# Recognition of NusG by a nanobody

The target is NusG from Thermoanaerobacterium, a bacterial transcription termination factor. The sequence shown may represent just one domain.

Target sequence: MEKWYAVQTFTNQEEKVREKLIKLGIINVAIPTTTEIITKNGKEKIKTIKKYPNYVFFKAEMTAQNWHKIKNIQEVMWFTNVDAIPAPLTNEEVLRLQLEENLKRT

Starting nanobody (VHH): EVQLVESGGGLVQAGGSLRLFCAASGFSVDVYLMAWLRQAPGKRREWVALIDILGRTYYADSVKDRFTISRDNAKNTVSLQMNSLKPEDTAIYFCARNAGRDADLWGQGTQVTVSS

Structure prediction before any mutation:
């Protein structure tokens, strides 16, 4: 059964991690975004920004083998003391982060 | 201008409690992994507590069940409640953003001294 997981990335590397996850066969990858109205030269512009900088979310059936491949992605960050297989996101967390909705948008 | 400023350190007797605060400016604490680390004289800086963007908390074994990390999104602060303090908890405590392998922002630290 596939479940949602989160990995932390280096700054501005979220899309590269998405690409590498897809190459590993993980196709349901979300990088949540939102929009911000900014004023530039007296004109309003709509800018798309990342809702959670440095995070990529994905659905996978997580195994020790899959986790090993994912944590070895160069742009993925991890902690020595918390480098075991990460716990999946709960259904409440998935809904709060709007991951299924974000997946369909991109 | 992104910045972290720690406060709340001081002198406390063993068995006592202390609460540290970390004020962030220029970014929101609720969208980053935030951490407390500490460094005792002559020792390497060590990880103490983490809070992730989901609100999940993680602790070093040496402080588990004694320390509690929390976040106040309205005040844009991270805090560390330290109970049952021991002399070996004496250190400069630092707040950090993205405090994994690549912590990208640190505060200047606040001194905690625990006397016997």
């Amino acid at each position: 059964m596939e479940k949602w997981y989160a990995v932390q990335t280096f700054t501005n590397q979220e899309e590269k991690v998405r690409e590498k996850l897809i190459k590993l066969g993980i196709i349901n990858v979300a990088i949540p975004t939102t929009t911000e109205i900014i004023t530039k030269n007296g004109k309003e512009k709509i800018k798309t920004i990342k809702k959670y900088p440095n995070y990529v979310f994905f659905k996978a059936e997580m195994t020790a083998q899959n986790w090993h491949k994912i944590k070895n992605i160069q742009e993925v960050m991890w902690f020595t003391n918390v480098d075991a297989i990460p716990a999946p996101l709960t259904n409440e967390e998935v809904l709060r982060l709007q991951l299924e909705e974000n997946l369909k948008r991109t | 201008e992104v910045q972290l400023v720690e406060s709340g350190g001081g002198l406390v007797q063993a068995g006592g409690s202390l609460r540290l605060f970390c004020a962030a400016s220029g970014f929101s604490v609720d969208v980053y992994l935030m951490a407390w680390l500490r460094q005792a004289p002559g020792k390497r800086r060590e990880w103490v507590a983490l809070i992730d963007i989901l609100g999940r908390t993680y602790y070093a074994d040496s402080v588990k069940d004694r320390f509690t990390i929390s976040r106040d999104n309205a005040k844009n602060t991270v805090s560390l409640q330290m109970n049952s303090l021991k002399p070996e908890d004496t250190a400069i405590y630092f707040c950090a953003r993205n405090a994994g392998r690549d912590a990208d922002l640190w505060g200047q630290g606040t001194q905690v001294t625990v006397s016997s």

Numbering runs sequentially along each chain, not by an antibody scheme. The target's site spans strand residues such as Q8, Y55, F57 and M77, loop residues including F10, Y52 and P53, and a helix bearing E93 and L97. The nanobody approaches it with all three binding loops, CDR1 to CDR3.

All structures and binding effects here are computed, and experiments might show otherwise. Each candidate is built on the incumbent, the best design so far, and compared with it. Substitutions are always in the binder.

## 1. L54R/A99F

With L54R/A99F, predicted binding deteriorates. In CDR2, L54 rests against target L89, E93 and L97, while A99 in CDR3 only grazes target F79. The candidate has no reliable bound structure, so its contacts are unknown. Arginine brings charge to a largely nonpolar patch and phenylalanine adds considerable bulk; either could be responsible.

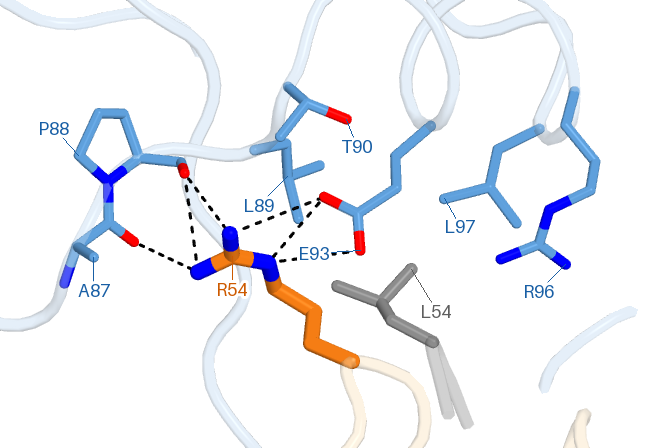
L54R near target L89, E93 and L97, with the old side chain gray, the new one orange and target residues blue. Dashes in these pictures mark polar contacts in a single prediction; a bond that most other predictions lack is treated as absent in the text.

## 2. L33F/D102S

Modelled, L33F/D102S looks like a downgrade. L33 in CDR1 originally meets target Q8, and D102 in CDR3 lies against target F10 and M77. No dependable binding geometry emerges afterward. The ring may crowd Q8, or serine may be too short to replace aspartate.

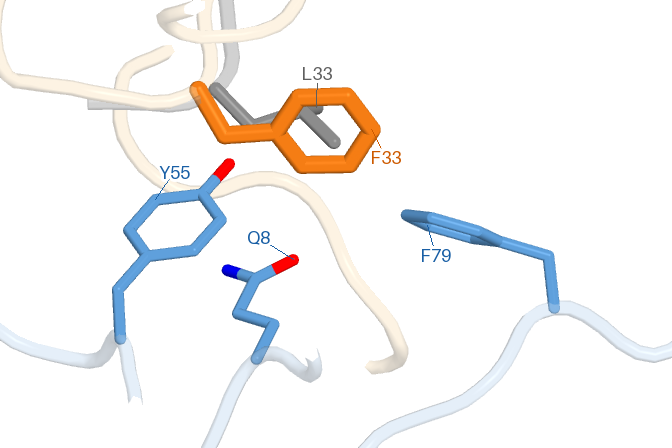
L33F beside target Q8, Y55 and F79.

## 3. V31Q/D102V

V31Q/D102V behaves in prediction as a compromised binder. V31 in CDR1 offers a compact surface to target Y52 and P53, which flexible, polar glutamine may reproduce poorly. Valine at 102 could suit target F10 and M77, but has no side-chain hydrogen bonding. The candidate's placement is too uncertain to test either idea.

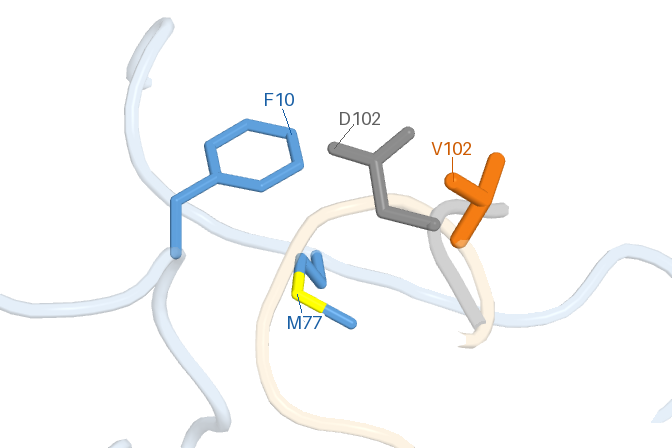
D102V laid onto the earlier design's pose, near target F10 and M77.

## 4. V31N/Y58T

With V31N/Y58T included, the binder is expected to underperform the incumbent, and its position on the target is unresolved. Asparagine puts an amide where valine touches target Y52 and P53. Y58 in CDR2 has no persistent target contact in the incumbent, which casts suspicion on position 31, although the tyrosine could matter indirectly.

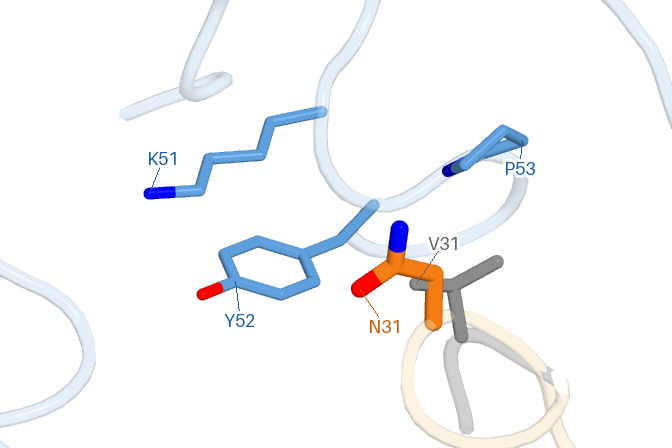
V31N beside target K51, Y52 and P53.

## 5. I53Q/L54H

If I53Q/L54H is introduced, the target is predicted to find a looser partner. In CDR2, I53 nestles among target Y52, Y55 and F57, while L54 covers target L89, E93 and L97. The candidate yields no trustworthy complex. Making both side chains more polar plausibly removes much of the benefit of burying them.

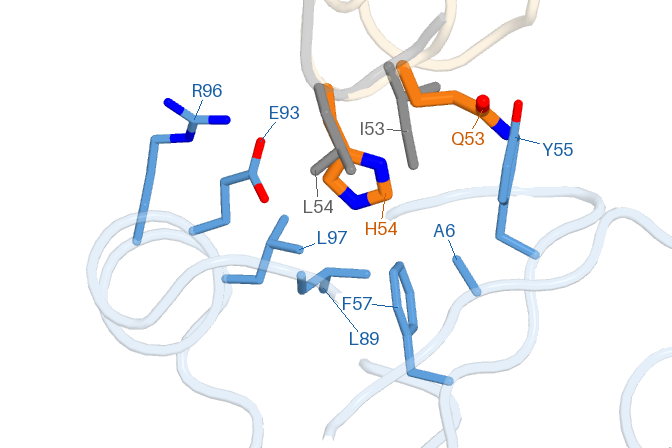
I53Q/L54H laid onto the earlier design's pose, near target Y55, F57, L89 and L97.

## 6. R56H/G100Y

For R56H/G100Y, computed binding declines, and no clear bound arrangement remains. R56 in CDR2 forms a salt bridge with target E93 and a hydrogen bond to the backbone of target P88. Histidine, shorter and mostly neutral, is unlikely to do both. G100 in CDR3 just brushes target F79, and tyrosine there could restrict the loop.

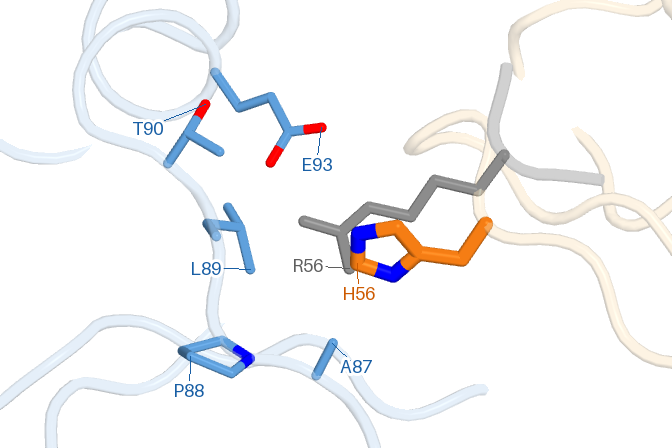
R56H near target P88 and E93.

## 7. L54F/D102N

In the model, L54F/D102N looks like an upgrade. F54 keeps leucine's contacts with target L89, E93 and L97 and extends to A6 and F57. N102 stays against target F10 and M77, adding hydrogen bonds to the backbone of T9 and T11 and a further one to T11. Unlike aspartate, asparagine can donate hydrogen bonds as well as accept them.

These gains apparently outweigh two losses: binder I53 leaves target F57, and binder N98 gives up its hydrogen bond to target Q8. Both substitutions are carried forward in the new incumbent, with their separate contributions unknown.

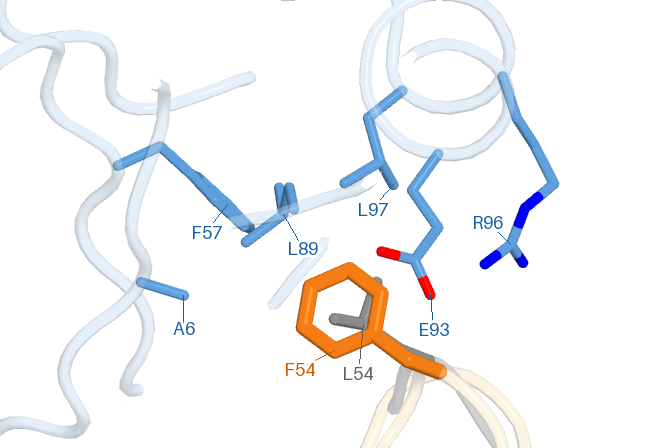
L54F among target A6, F57, L89, E93 and L97.

## 8. Y32F/L33F

Y32F/L33F is modelled as a severely compromised binder, without a credible docking position. In CDR1, Y32 leans on target P53, and L33 now touches target Q8 and F79. The first substitution removes only a hydroxyl, whereas the second adds bulk. Crowding at 33 would also fit candidate 2, but neither case isolates it.

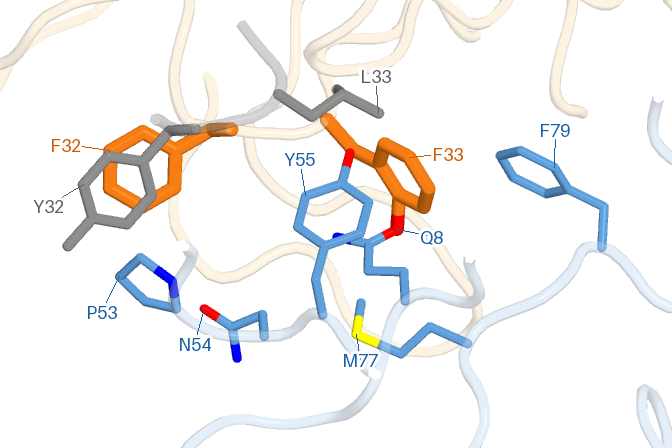
Y32F/L33F near target Q8, P53 and F79.

## 9. I53H/R56E

Carrying I53H/R56E, the binder is expected to fall far behind the incumbent. Histidine replaces the hydrocarbon lying against target Y52 and Y55. Glutamate reverses the charge facing target E93 and cannot donate arginine's hydrogen bond to the P88 backbone. Repulsion is a reasonable inference, though the complex is too poorly defined to show it.

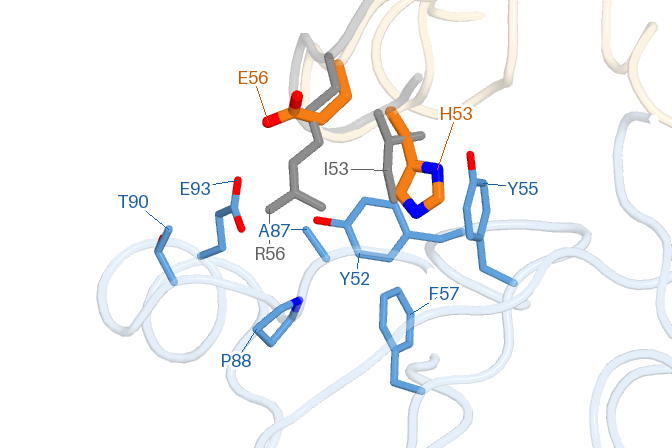
I53H/R56E laid onto the earlier design's pose, near target Y52, Y55, P88 and E93.

## 10. I53V/N98Y

With I53V/N98Y, the target should, by prediction, find a much looser partner. Valine shortens the side chain touching target Y52 and Y55 by one carbon. In CDR3, tyrosine replaces a small amide that now hydrogen-bonds to target N54. No reliable structure results, so the seemingly mild change at 53 cannot be judged separately.

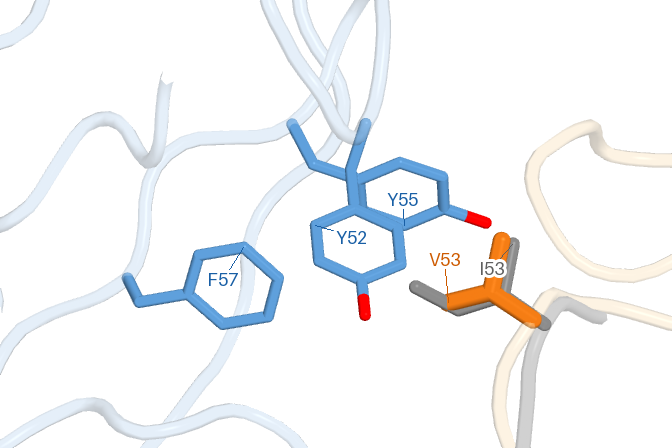
I53V beside target Y52, Y55 and F57.

## 11. L33F/I53E

Under L33F/I53E, predicted binding deteriorates sharply and the binder's orientation becomes uncertain. Phenylalanine again enlarges the residue facing target Q8 and F79. Glutamate places a charge where isoleucine meets target Y52 and Y55, and shielding a carboxylate from water there is probably costly.

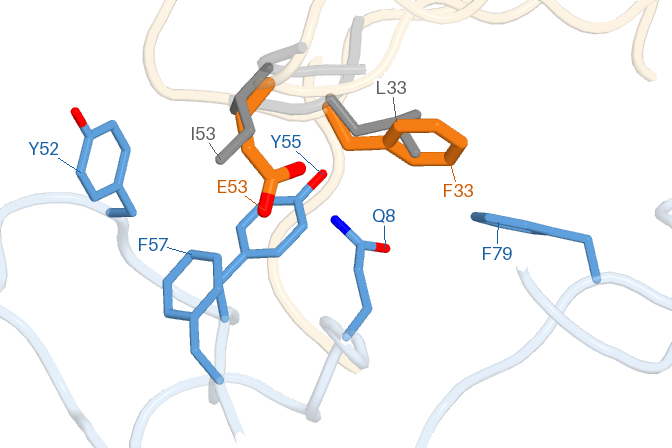
L33F/I53E laid onto the earlier design's pose, near target Q8, Y52, Y55 and F79.

## 12. L50V/N102H

On computation, L50V/N102H appears to be a step down. V50 in CDR2 retains leucine's contact with target F79. H102 still touches target F10 but loses M77 and the hydrogen bonds to T9 and T11, suggesting that its ring cannot match the amide's geometry.

Binder A99 also leaves target F79. New contacts, from binder V31 to target P53 and from binder N98 to target Q8 and N54, apparently fail to compensate.

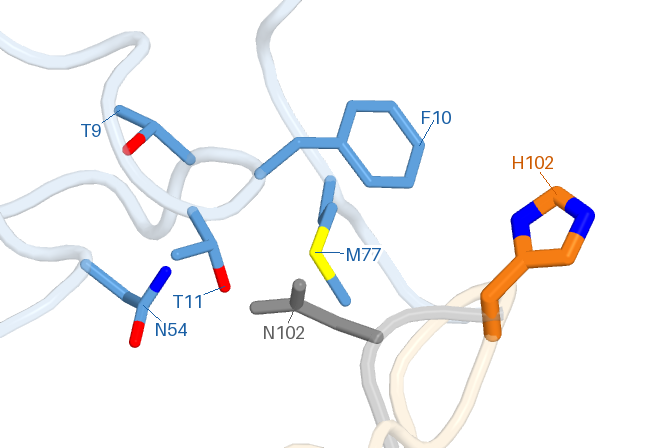
N102H beside target T9, F10, T11 and M77.

## 13. Y32R/D52E

Y32R/D52E emerges from modelling as a greatly improved binder. R32 takes over tyrosine's contact with target P53. The visible difference is in CDR2, where D52 scarcely reaches target Y55 but E52 hydrogen-bonds to Q8, Y55 and T80 and also rests against T80.

An extra methylene seems to bring the same charge within reach of three polar partners. That is the likelier explanation, although the substitutions are not separated. Both enter the new incumbent.

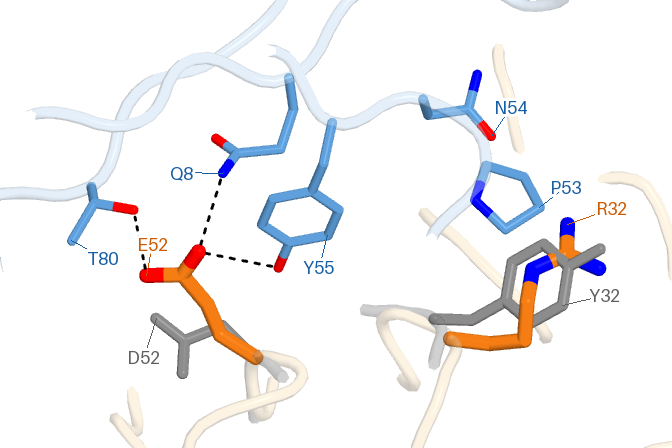
Y32R/D52E near target Q8, P53, Y55 and T80.

## 14. R32N/R101Q

With R32N/R101Q in place, the binder is expected to track the incumbent closely. N32 makes only marginal contact with target P53, while Q101 in CDR3 lies against target F10 as arginine does. Neither positive charge seems essential, unless opposing effects cancel. The incumbent keeps both arginines.

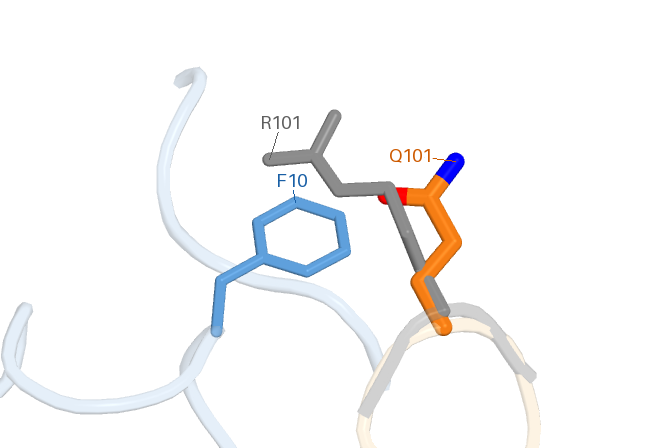
R101Q beside target F10.

## 15. E52D/N102Y

Given E52D/N102Y, the target is predicted to find a far weaker partner. D52 loses the hydrogen bonds to target Q8, Y55 and T80, remaining only at the edge of Y55. Y102 spreads over target F10, M77 and F79 but forfeits the bonds to T9 and T11.

Binder I53 regains target F57, while binder R101 leaves target F10. Added nonpolar contact seems a poor exchange for two polar networks.

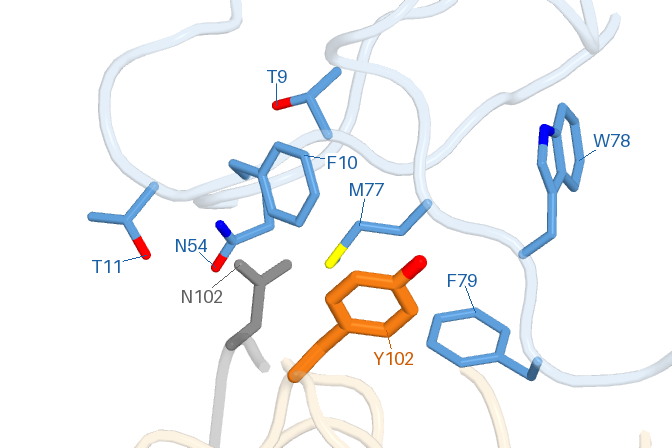
N102Y near target T9, F10, T11, M77 and F79.

## 16. I53W/N102S

For I53W/N102S, modelled binding falls steeply, with no convincing complex. I53 sits against target Y52 and Y55, and its backbone now hydrogen-bonds to Y55; tryptophan may be too large to preserve this arrangement. Serine at 102 probably lacks the reach to maintain asparagine's bonds to target T9 and T11.

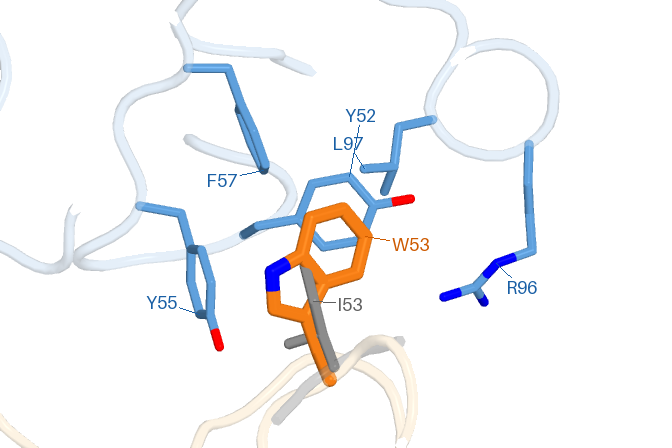
I53W laid onto the earlier design's pose, near target Y52, Y55 and F57.

## 17. V31T/A99I

Assessed computationally, V31T/A99I looks like an improvement. T31 preserves valine's contact with target Y52, and unlike the glutamine and asparagine tried earlier, it preserves the branched shape too. I99 settles against target M77, which alanine hardly reaches, and binder L33 gains contact with target W78.

Better filling of the space beside methionine is a plausible cause, though the credit belongs to the pair. This candidate becomes the incumbent.

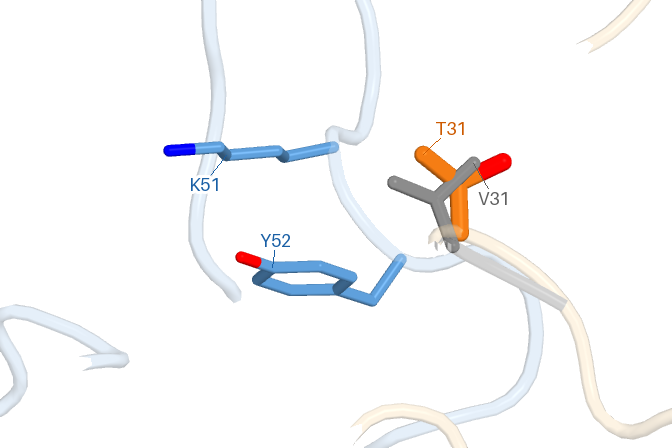
V31T beside target K51 and Y52.

## 18. D30N/R56K

D30N/R56K behaves computationally as a much poorer binder and cannot be placed with confidence. D30 in CDR1 only skims target Y52. R56, by contrast, lies along target T80 while engaging the P88 backbone and E93. Lysine retains the charge but lacks the broad guanidinium group that can serve both partners. Geometry may therefore matter here, although an effect of D30N is not excluded.

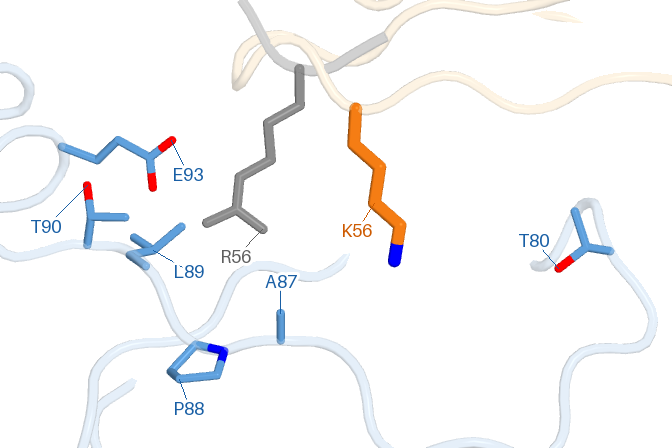
R56K near target T80, P88 and E93.

## 19. F54L/Y58I

With F54L/Y58I, the binder is expected to trail the incumbent. L54 keeps target L89, E93 and L97 but loses the ring's contacts with Y55 and T80. Y58 by now lies against target W78 and N81 and hydrogen-bonds to the N81 backbone; I58 touches only target T80.

Binder L33 and E52 also lose target W78, and E52 loses its bond to target Y55, while binder L50 and I99 gain target F79. The two aromatic side chains may thus help position their neighbours.

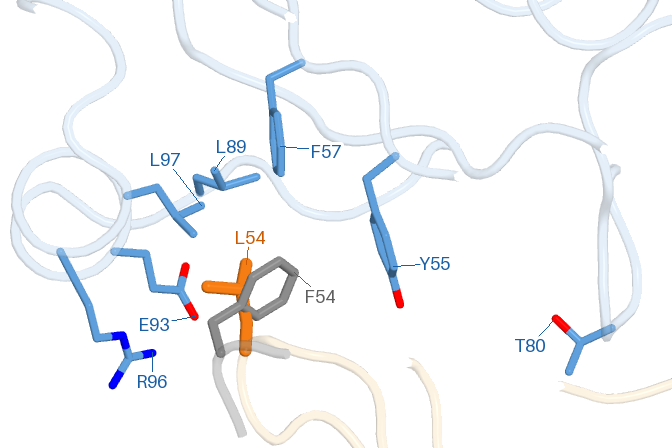
F54L among target Y55, T80, L89, E93 and L97.

## The resulting design

The best design is candidate 17, carrying V31T/Y32R/D52E/L54F/A99I/D102N. It is predicted to bind far better than the starting nanobody, with a confidently modelled interface.

Final sequence: EVQLVESGGGLVQAGGSLRLFCAASGFSVDTRLMAWLRQAPGKRREWVALIEIFGRTYYADSVKDRFTISRDNAKNTVSLQMNSLKPEDTAIYFCARNIGRNADLWGQGTQVTVSS

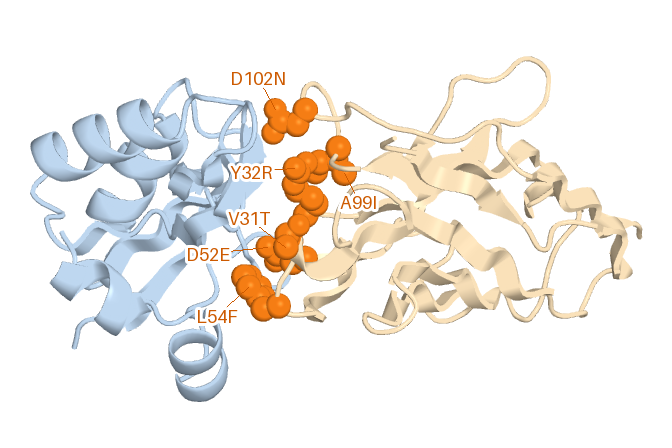
The final complex, with the target pale blue, the binder pale orange and side chains differing from the start as orange spheres.

## What the target wants

Because substitutions come in pairs, preferences at single positions remain inferences. The predictions favor an interface centred on CDR2. Binder position 52 suits glutamate, long enough to reach target Q8, Y55 and T80. Position 53 suits isoleucine against target Y52 and Y55, and 54 an aromatic ring over target L89 and L97. Arginine at 56 links target P88 and E93, while tyrosine at 58 covers target W78 and N81.

In CDR3, the predictions favor asparagine at 102 for target T9 and T11, asparagine at 98 for target N54, and isoleucine at 99 beside target M77. CDR1 is served by a small branched residue at 31 and leucine at 33. Positions 32 and 101 appear more permissive.

The changes to avoid, on this computed evidence, are phenylalanine at 33, shortening at 52, polar replacements at 54, and departures from I53, R56 or N102, even conservative ones. This target appears to reward precise reach and hydrogen-bond geometry more than bulk or charge alone.